Scientist: The target is a PRD domain-containing protein from Eubacteriales: MNLNELLMERLNILEENHVICKEAASFSKIAVVHILAEIPDLEESKAVMFITHLAMAVQRILSGEDETALDSEVLKSVMDEPVFRQAQELRDELLQETEIQFPQSEKDFLAVHLCNLLT

The starting nanobody, numbered sequentially along its chain, is: EVQLVESGGGLVQAGGSLRLFCAASGFTGSILIDAWLRQAPGKRREWVALITKKDRIRYAKSVKDRFTISRDNAKNTVSLQMNSLKPEDTAIYFCAKLVEEGGSAFFSWGQGTQVTVSS

Modelled complex:
């Protein structure tokens, strides 16, 4: 099973077990395609961790749950990483593919997760 | 069940051009992403190009400015124009789609078509 099939199946299981709704699963599958296109040699464990975190974040947003903003010193530290601009660009591309309104706290968390994925 | 069939592959000399086509049948939903991937002998499958429902396009760096992905919604076809072909473009090329049906998304890909670029 290639990585794309594995990540799609992971999201199907989360949806089938009602951990995430259809909309969260659908957007997360779009994200799978984009991250695999950006990072062709992505390690399986990193990919699974990222997509699970993303799916949970989208589910939080859709359920109206609050998320504490990322600490400003942590965000500043990540902004100094060489890959931060690439992570920010990938984040912005993903967000253009959905009508879901990400609060700034979730946009910041997504950028941090993408930095980790790119390193 | 979604069925994807690639066509247009073949043998071509370096510097030449080919146009690949993807025909789809067996689905009733909408297409979220159309994509082309390739797999060279002994290599992992890699992204080549994608186009989203919102007309966002991404190319692998190795093919940018040489390959063009196009979608014809009236004909339900996706194509990949490949210009200035190089021996390193030799691979099996797969079309793929992320399809949404009943609110659930499924990723499908075809059997592939061989492209061989001789020097």
């Amino acid at each position: 099973m290639n990585l794309n099939e594995l990540l799609m199946e992971r999201l199907n299981i989360l949806e089938e077990n009602h951990v995430i709704c259809k909309e969260a699963a659908s957007f997360s599958k779009i994200a799978v395609v984009h991250i695999l296109a950006e990072i062709p040699d992505l390690e399986e464990s990193k990919a699974v961790m990222f997509i699970t975190h993303l799916a949970m974040a989208v589910q939080r947003i859709l359920s109206g749950e609050d998320e504490t903003a990322l600490d400003s010193e942590v965000l500043k530290s990540v902004m100094d990483e060489p890959v931060f601009r690439q992570a920010q660009e990938l984040r912005d591309e993903l967000l253009q593919e959905t009508e879901i309104q990400f609060p700034q706290s979730e946009k910041d968390f997504l950028a941090v997760h993408l930095c980790n994925l790119l390193t | 069940e979604v069925q994807l069939v690639e066509s247009g592959g073949g043998l071509v000399q370096a510097g030449g051009s080919l146009r690949l086509f993807c025909a789809a049948s067996g689905f009733t939903g909408s297409i979220l992403i159309d994509a082309w991937l390739r797999q060279a002998p002994g290599k992992r499958r890699e992204w080549v190009a994608l186009i989203t429902k919102k007309d966002r396009i991404r190319y692998a760096k190795s093919v940018k400015d040489r390959f063009t992905i196009s979608r014809d919604n009236a004909k339900n076809t996706v194509s990949l124009q490949m210009n200035s072909l190089k021996p390193e473009d030799t691979a099996i090329y797969f079309c793929a789609k992320l399809v949404e049906e009943g609110g659930s998304a499924f990723f499908s890909w075809g059997q592939g078509t061989q492209v061989t670029v001789s020097s």

All the structures and binding outcomes we discuss are computed predictions, not measurements.

In the binder's CDR3, the backbone of Ala105 hydrogen-bonds to target Lys29. Does Ala105Ser favour binding or disfavour it?

Colleague: The prediction disfavours it. Ser105 keeps that bond, but neighbouring Ser104 loses its hydrogen bond to target Glu15. The added hydroxyl may nudge the loop out of position.

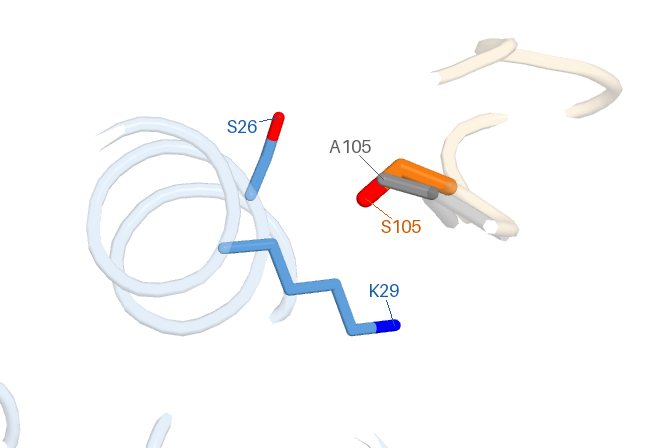
Ala105Ser, with the old side chain in gray, the new one in orange, and target Ser26 and Lys29 in blue. These views use one predicted model apiece and draw its polar contacts as dashes; the text counts only contacts that most of the models share.

Scientist: Leu50 in CDR2 only grazes target Val33, His34 and Ala37. Can you tell me whether Leu50Asn damages the interface?

Colleague: Yes, predicted binding suffers. Asn50 still brushes Val33 and Ala37, and binder Trp47 gains contact with target Asn4. A polar amide probably suits this hydrophobic patch less well than leucine.

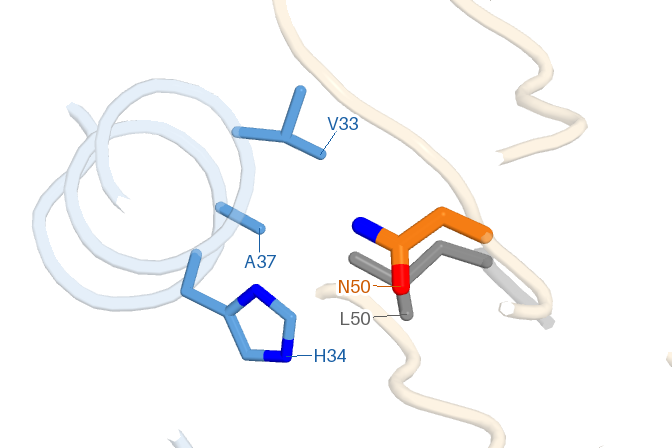
Leu50Asn with target Val33, His34 and Ala37.

Scientist: Ile33 in CDR1 rests against target Ile30 and Val33, while binder Ala105 bonds to target Lys29. Do Ile33Gln and Ala105Tyr together give better affinity than the parent sequence, our best so far?

Colleague: No, far poorer predicted affinity. No reliable bound arrangement emerges, so there are no new contacts to read. Polarity against a hydrophobic helix surface or bulk in CDR3 could each be responsible.

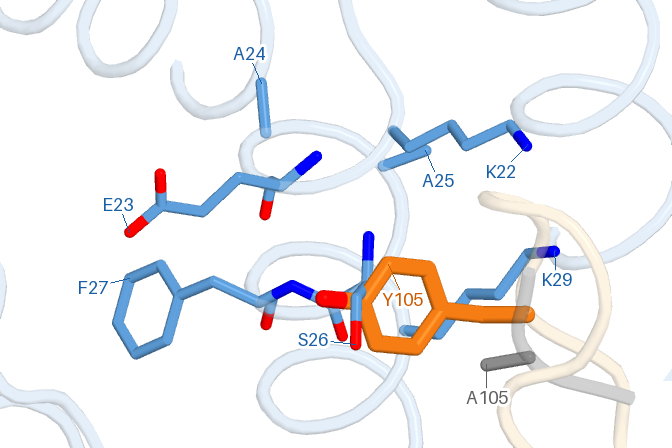
Ala105Tyr, overlaid on the parent's pose, with target residues including Lys22, Ser26 and Lys29.

Scientist: At those same contact points, Ile33Leu with Ala105Leu: keep or toss?

Colleague: Toss; modelled binding worsens greatly, and the binder's placement is again uncertain. Both swaps preserve hydrophobicity, which suggests that shape or size matters, though I can't say at which position.

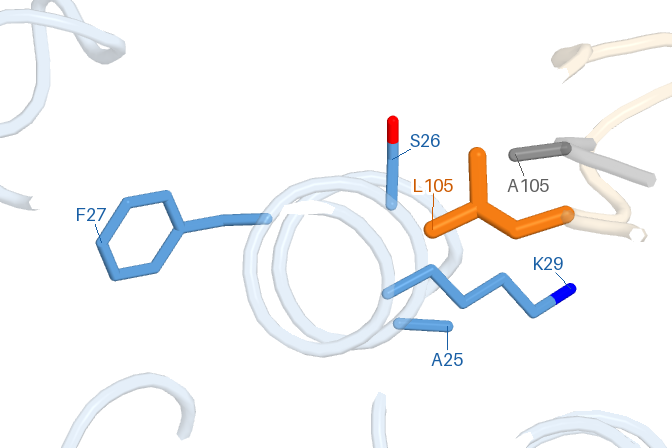
Ala105Leu, overlaid on the parent's pose, with target Ala25, Ser26, Phe27 and Lys29.

Scientist: Glu100 in CDR3 hydrogen-bonds to target Ser26. What's the binding outcome of Glu100Asp?

Colleague: A predicted reduction. Asp100 finds no lasting partner, and binder Ser104 lets go of target Glu15. Aspartate has the same charge but is one carbon shorter, so it probably lacks the reach.

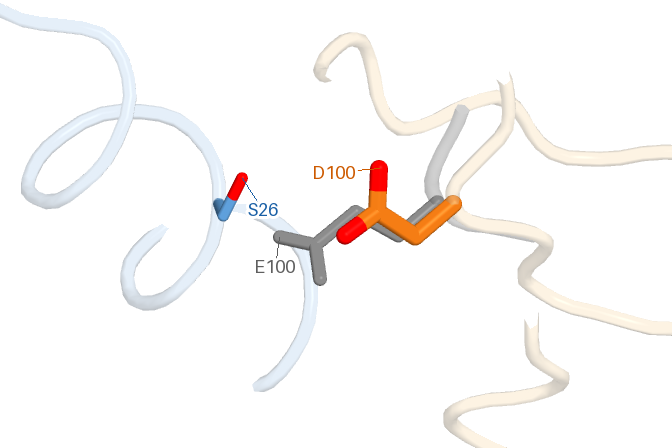
Glu100Asp with target Ser26.

Scientist: Back to binder Ile33, against target Ile30 and Val33. Does Ile33Trp alone favour binding or disfavour it?

Colleague: It strongly disfavours it in the prediction, leaving no dependable pose. The large indole ring may not fit where isoleucine sits against the helix.

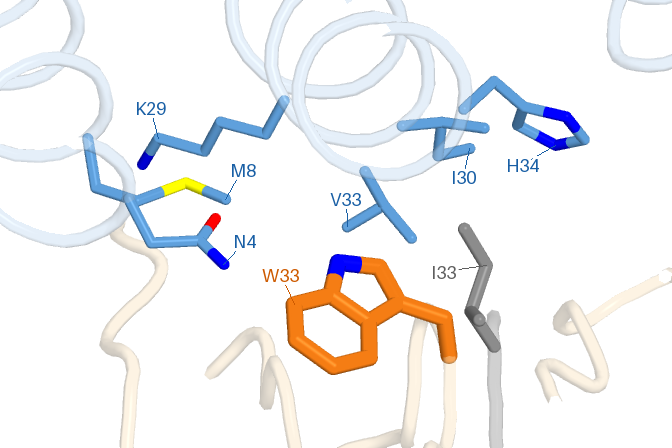
Ile33Trp with target residues including Lys29, Ile30, Val33 and His34.

Scientist: In CDR3, Gly103 skims target Lys22, and Phe107 lies against target Asn4 and Met8. Would Gly103Arg with Phe107Leu damage the interface?

Colleague: Yes, binding is expected to suffer badly. Arg103 only brushes target Glu15, and Leu107 retains Asn4 but not Met8. Binder Ala105 gains packing against target Lys29, but binder Ser104 and Trp109 lose target Glu15 and Asn2, respectively. Replacing a flexible glycine might reshape the loop, but this variant doesn't separate the swaps.

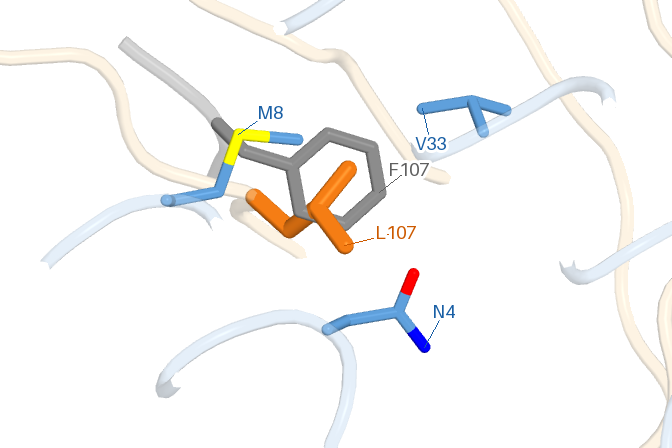
Phe107Leu with target Asn4, Met8 and Val33.

Scientist: In CDR2, Lys54 hydrogen-bonds to the backbone of target Gln96 and forms a salt bridge with target Glu99. Binder Arg58 rests on target Ala37 and pairs with target Glu38 and Glu93. Do Lys54Val and Arg58Thr together give better affinity than the parent sequence?

Colleague: No, much poorer computed affinity, and the binder can't be placed with any certainty. Two positive charges facing an acidic surface give way to short, neutral side chains. Lost salt bridges are a plausible cause, though neither swap can be singled out.

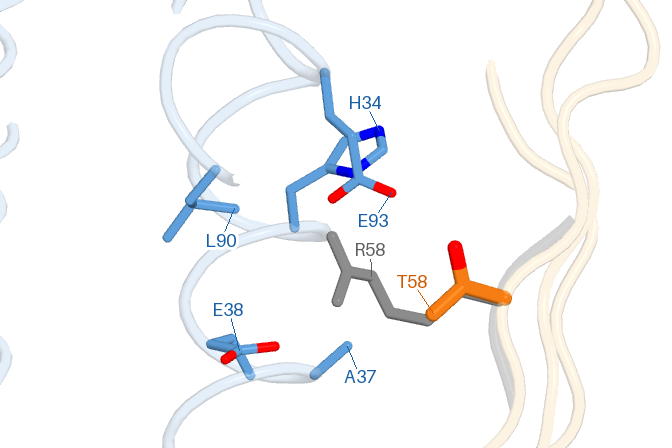
Arg58Thr, overlaid on the parent's pose, with target residues including Ala37, Glu38 and Glu93.

Scientist: Leu32 in CDR1 leans on target Ile30. Leu32Trp: keep or toss, binding-wise?

Colleague: Toss; predicted binding falls sharply. Trp32 touches both Ile30 and Ser26 on the target, while binder Glu100 loses its hydrogen bond to that serine. The ring may crowd out a more useful interaction.

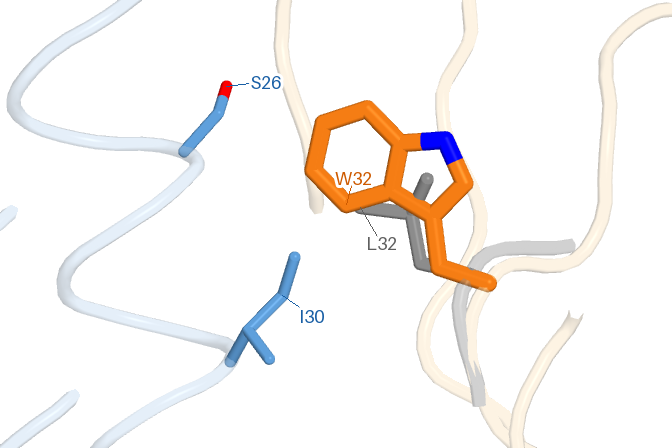
Leu32Trp with target Ser26 and Ile30.

Scientist: Take binder Lys54 by itself, with its links to target Gln96 and Glu99. What's the binding outcome of Lys54Asn?

Colleague: No meaningful shift is predicted, so the parent sequence keeps its lysine. Asn54 gives up both links and only skims target Gln96 and Glu97. Those bonds may be worth little, as often happens when water competes for polar groups.

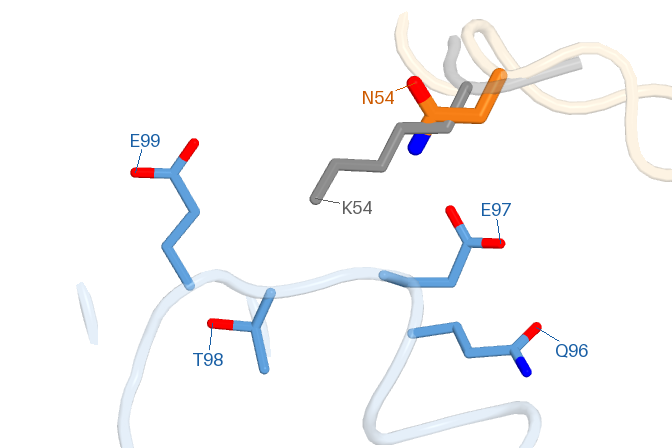
Lys54Asn with target Gln96, Glu97, Thr98 and Glu99.

Scientist: Binder Phe107 sits against target Asn4 and Met8. Does Phe107Tyr favour binding or disfavour it?

Colleague: Disfavours it, as modelled. Tyr107 keeps both contacts and adds a hydrogen bond to Asn4, so the contacts don't explain the loss. Perhaps stripping water from the hydroxyl costs more than the bond repays.

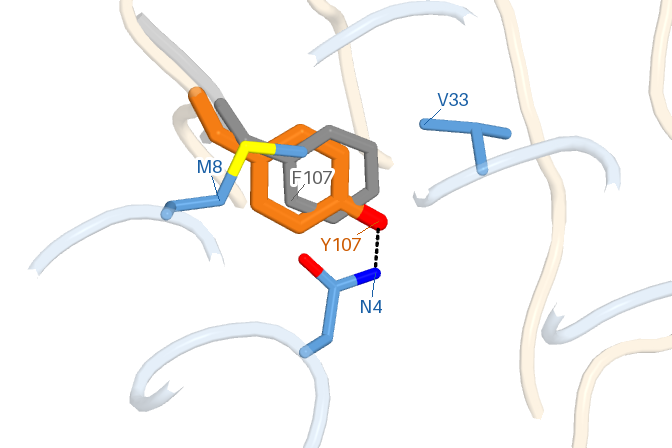
Phe107Tyr with target Asn4, Met8 and Val33.

Scientist: Binder Ile33 meets target Ile30 and Val33, and Ser104 in CDR3 hydrogen-bonds to target Glu15. Could you tell me whether Ile33Gln with Ser104Thr damages the interface?

Colleague: Yes, predicted binding suffers severely, with no trustworthy complex to inspect. Every variant replacing Ile33 has fared this way, which suggests a close hydrophobic fit there, though threonine's extra methyl could also contribute.

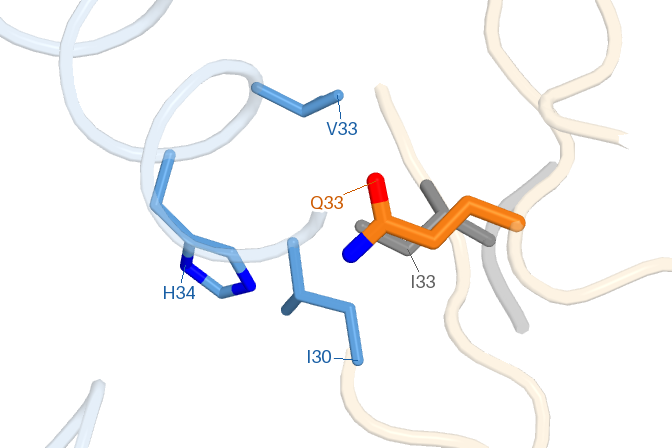
Ile33Gln with target Ile30, Val33 and His34.

Scientist: Binder Arg58 touches target Ala37 and forms salt bridges with target Glu38 and Glu93. Does Arg58Lys give better affinity than the parent sequence?

Colleague: Yes, better predicted affinity, and this variant becomes the parent sequence. Lys58 keeps both salt bridges, although the packing against Ala37 drops away. No added contact accounts for the gain; lysine's compact charged tip may simply fit better between the two glutamates.

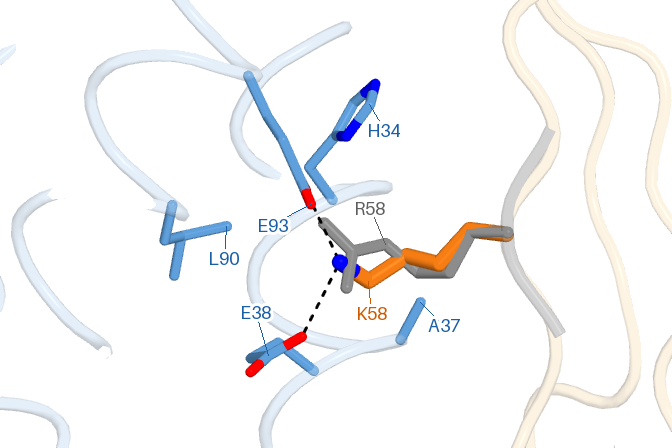
Arg58Lys with target residues including Ala37, Glu38 and Glu93.

Scientist: Nearby in CDR2, Arg56 lies along target Gln96 and hydrogen-bonds to it. In this parent sequence it also forms a salt bridge with target Glu97. Arg56His: keep or toss?

Colleague: Keep; computed binding improves, so His56 joins Lys58 in the parent sequence. It preserves both interactions with Gln96 and trades the salt bridge for a hydrogen bond to Glu97, while binder Gly102 loses its backbone bond to target Lys22. Histidine may reach the same partners while giving up less freedom of movement than arginine.

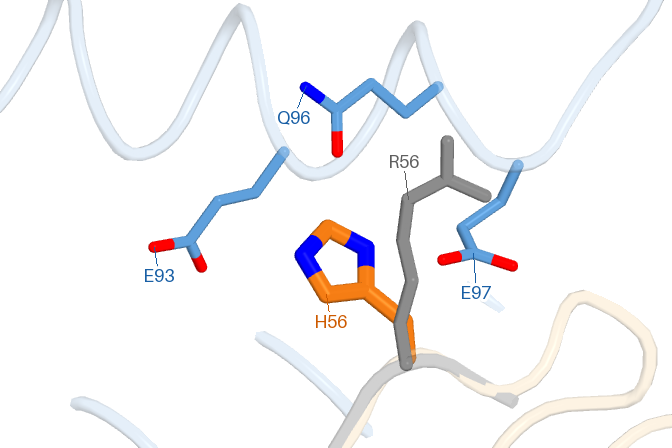
Arg56His with target Glu93, Gln96 and Glu97.

Scientist: Binder Glu100 still hydrogen-bonds to target Ser26. What does Glu100Tyr do to binding?

Colleague: It brings a large predicted reduction. Tyr100 rests against Ser26 without bonding to it. As with aspartate, the side chain probably can't put its polar group where the serine needs it.

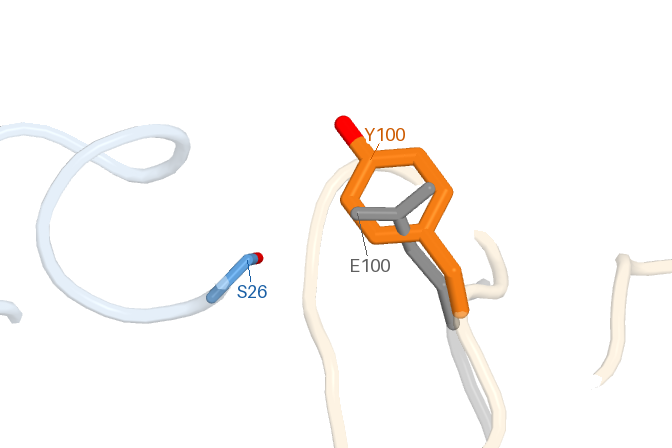
Glu100Tyr with target Ser26.

Scientist: Leu98 in CDR3 nestles among target Met8, Lys29 and Ile30, and binder Glu100 has that bond to target Ser26. Does Leu98Asp with Glu100Asn favour binding or disfavour it?

Colleague: It's expected to disfavour it heavily, and the bound geometry is too uncertain to interpret. Aspartate would put a charge into a largely hydrophobic spot, and asparagine may be too short to reach Ser26. Either or both could be the cause.

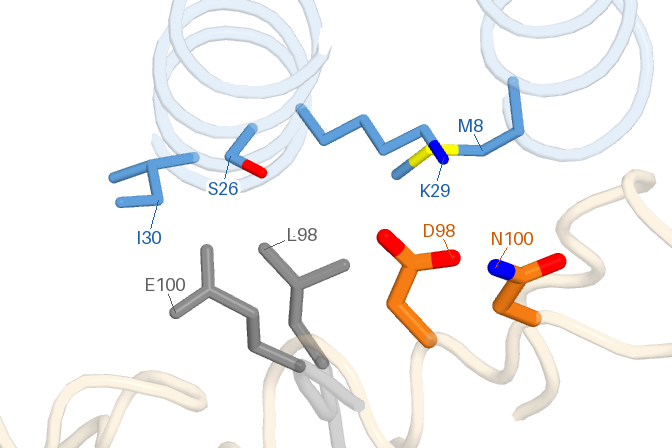
Leu98Asp and Glu100Asn with target Met8, Ser26, Lys29 and Ile30.

Scientist: With binder Glu100 bonded to target Ser26, and binder Phe107 against target Asn4 and Met8, would Glu100Gln plus Phe107Leu damage the interface?

Colleague: No, the pair is predicted to benefit binding, and both swaps enter the parent sequence. Gln100 keeps the bond to Ser26, and Leu107 holds Met8 but releases Asn4. In the binder's framework, Trp47 now touches and hydrogen-bonds to that Asn4, and Arg44 bonds to the backbone of target Leu42.

Glutamine matches glutamate's reach, and the smaller leucine may let the framework settle closer. Neither swap can take the credit alone, particularly as Phe107Leu fares badly alongside Gly103Arg.

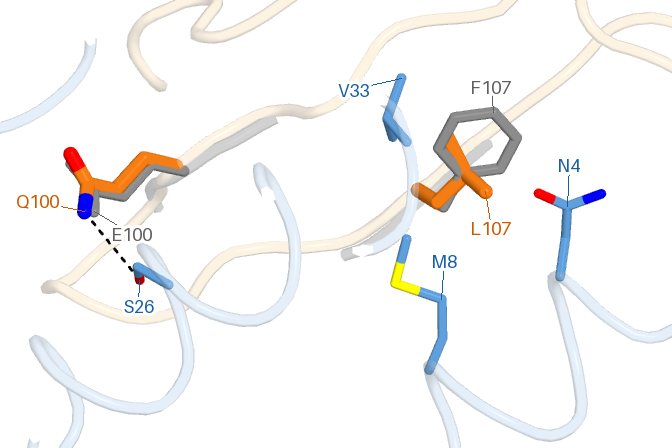
Phe107Leu and Glu100Gln with target Asn4, Met8, Ser26 and Val33.

Scientist: Which design comes out best overall?

Colleague: The one carrying Arg56His, Arg58Lys, Glu100Gln and Phe107Leu. Its predicted binding is far better than the starting nanobody's, and its interface is modelled with confidence.

Its sequence is: EVQLVESGGGLVQAGGSLRLFCAASGFTGSILIDAWLRQAPGKRREWVALITKKDHIKYAKSVKDRFTISRDNAKNTVSLQMNSLKPEDTAIYFCAKLVQEGGSAFLSWGQGTQVTVSS

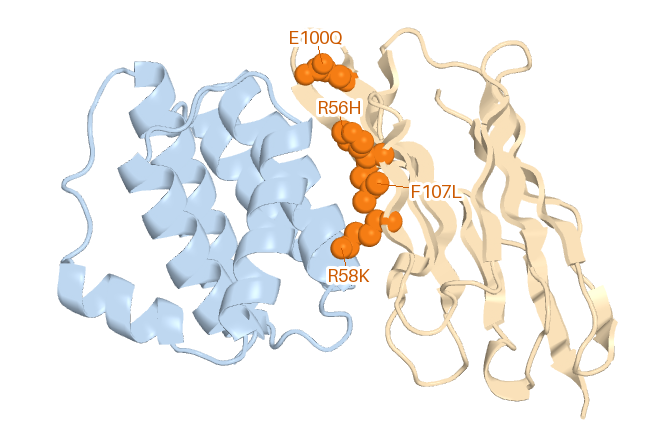
The whole final complex, with the target in pale blue, the binder in pale orange, and the side chains that differ from the start as orange spheres.

Scientist: So what does this target want from a binder?

Colleague: The predictions favour closely fitted hydrophobic side chains along the target helix bearing Ile30, Val33 and Ala37. Binder Leu32, Ile33, Trp47 and Leu98 supply them, with Leu50 at the fringe. Binder Leu107 and Trp109 extend the contact to target Met8 and the residues near the target's N-terminus.

Facing the target's acidic patch, they favour lysine at binder position 58 for target Glu38 and Glu93, and hydrogen bonds from binder Thr52 and His56 to target Glu97. The charge at binder position 54 appears dispensable. In CDR3, position 100 seems to need a polar side chain of glutamate's or glutamine's length to bond with target Ser26, and the small binder residues Gly103, Ser104 and Ala105 are best left alone.

On the binder, the predictions argue against tryptophan at 32 or 33, polar replacements on the hydrophobic face, a shorter or aromatic side chain at 100, and added hydroxyls at 105 or 107. An extra contact doesn't guarantee better predicted binding, and every swap carried forward here uses a side chain of similar or smaller size.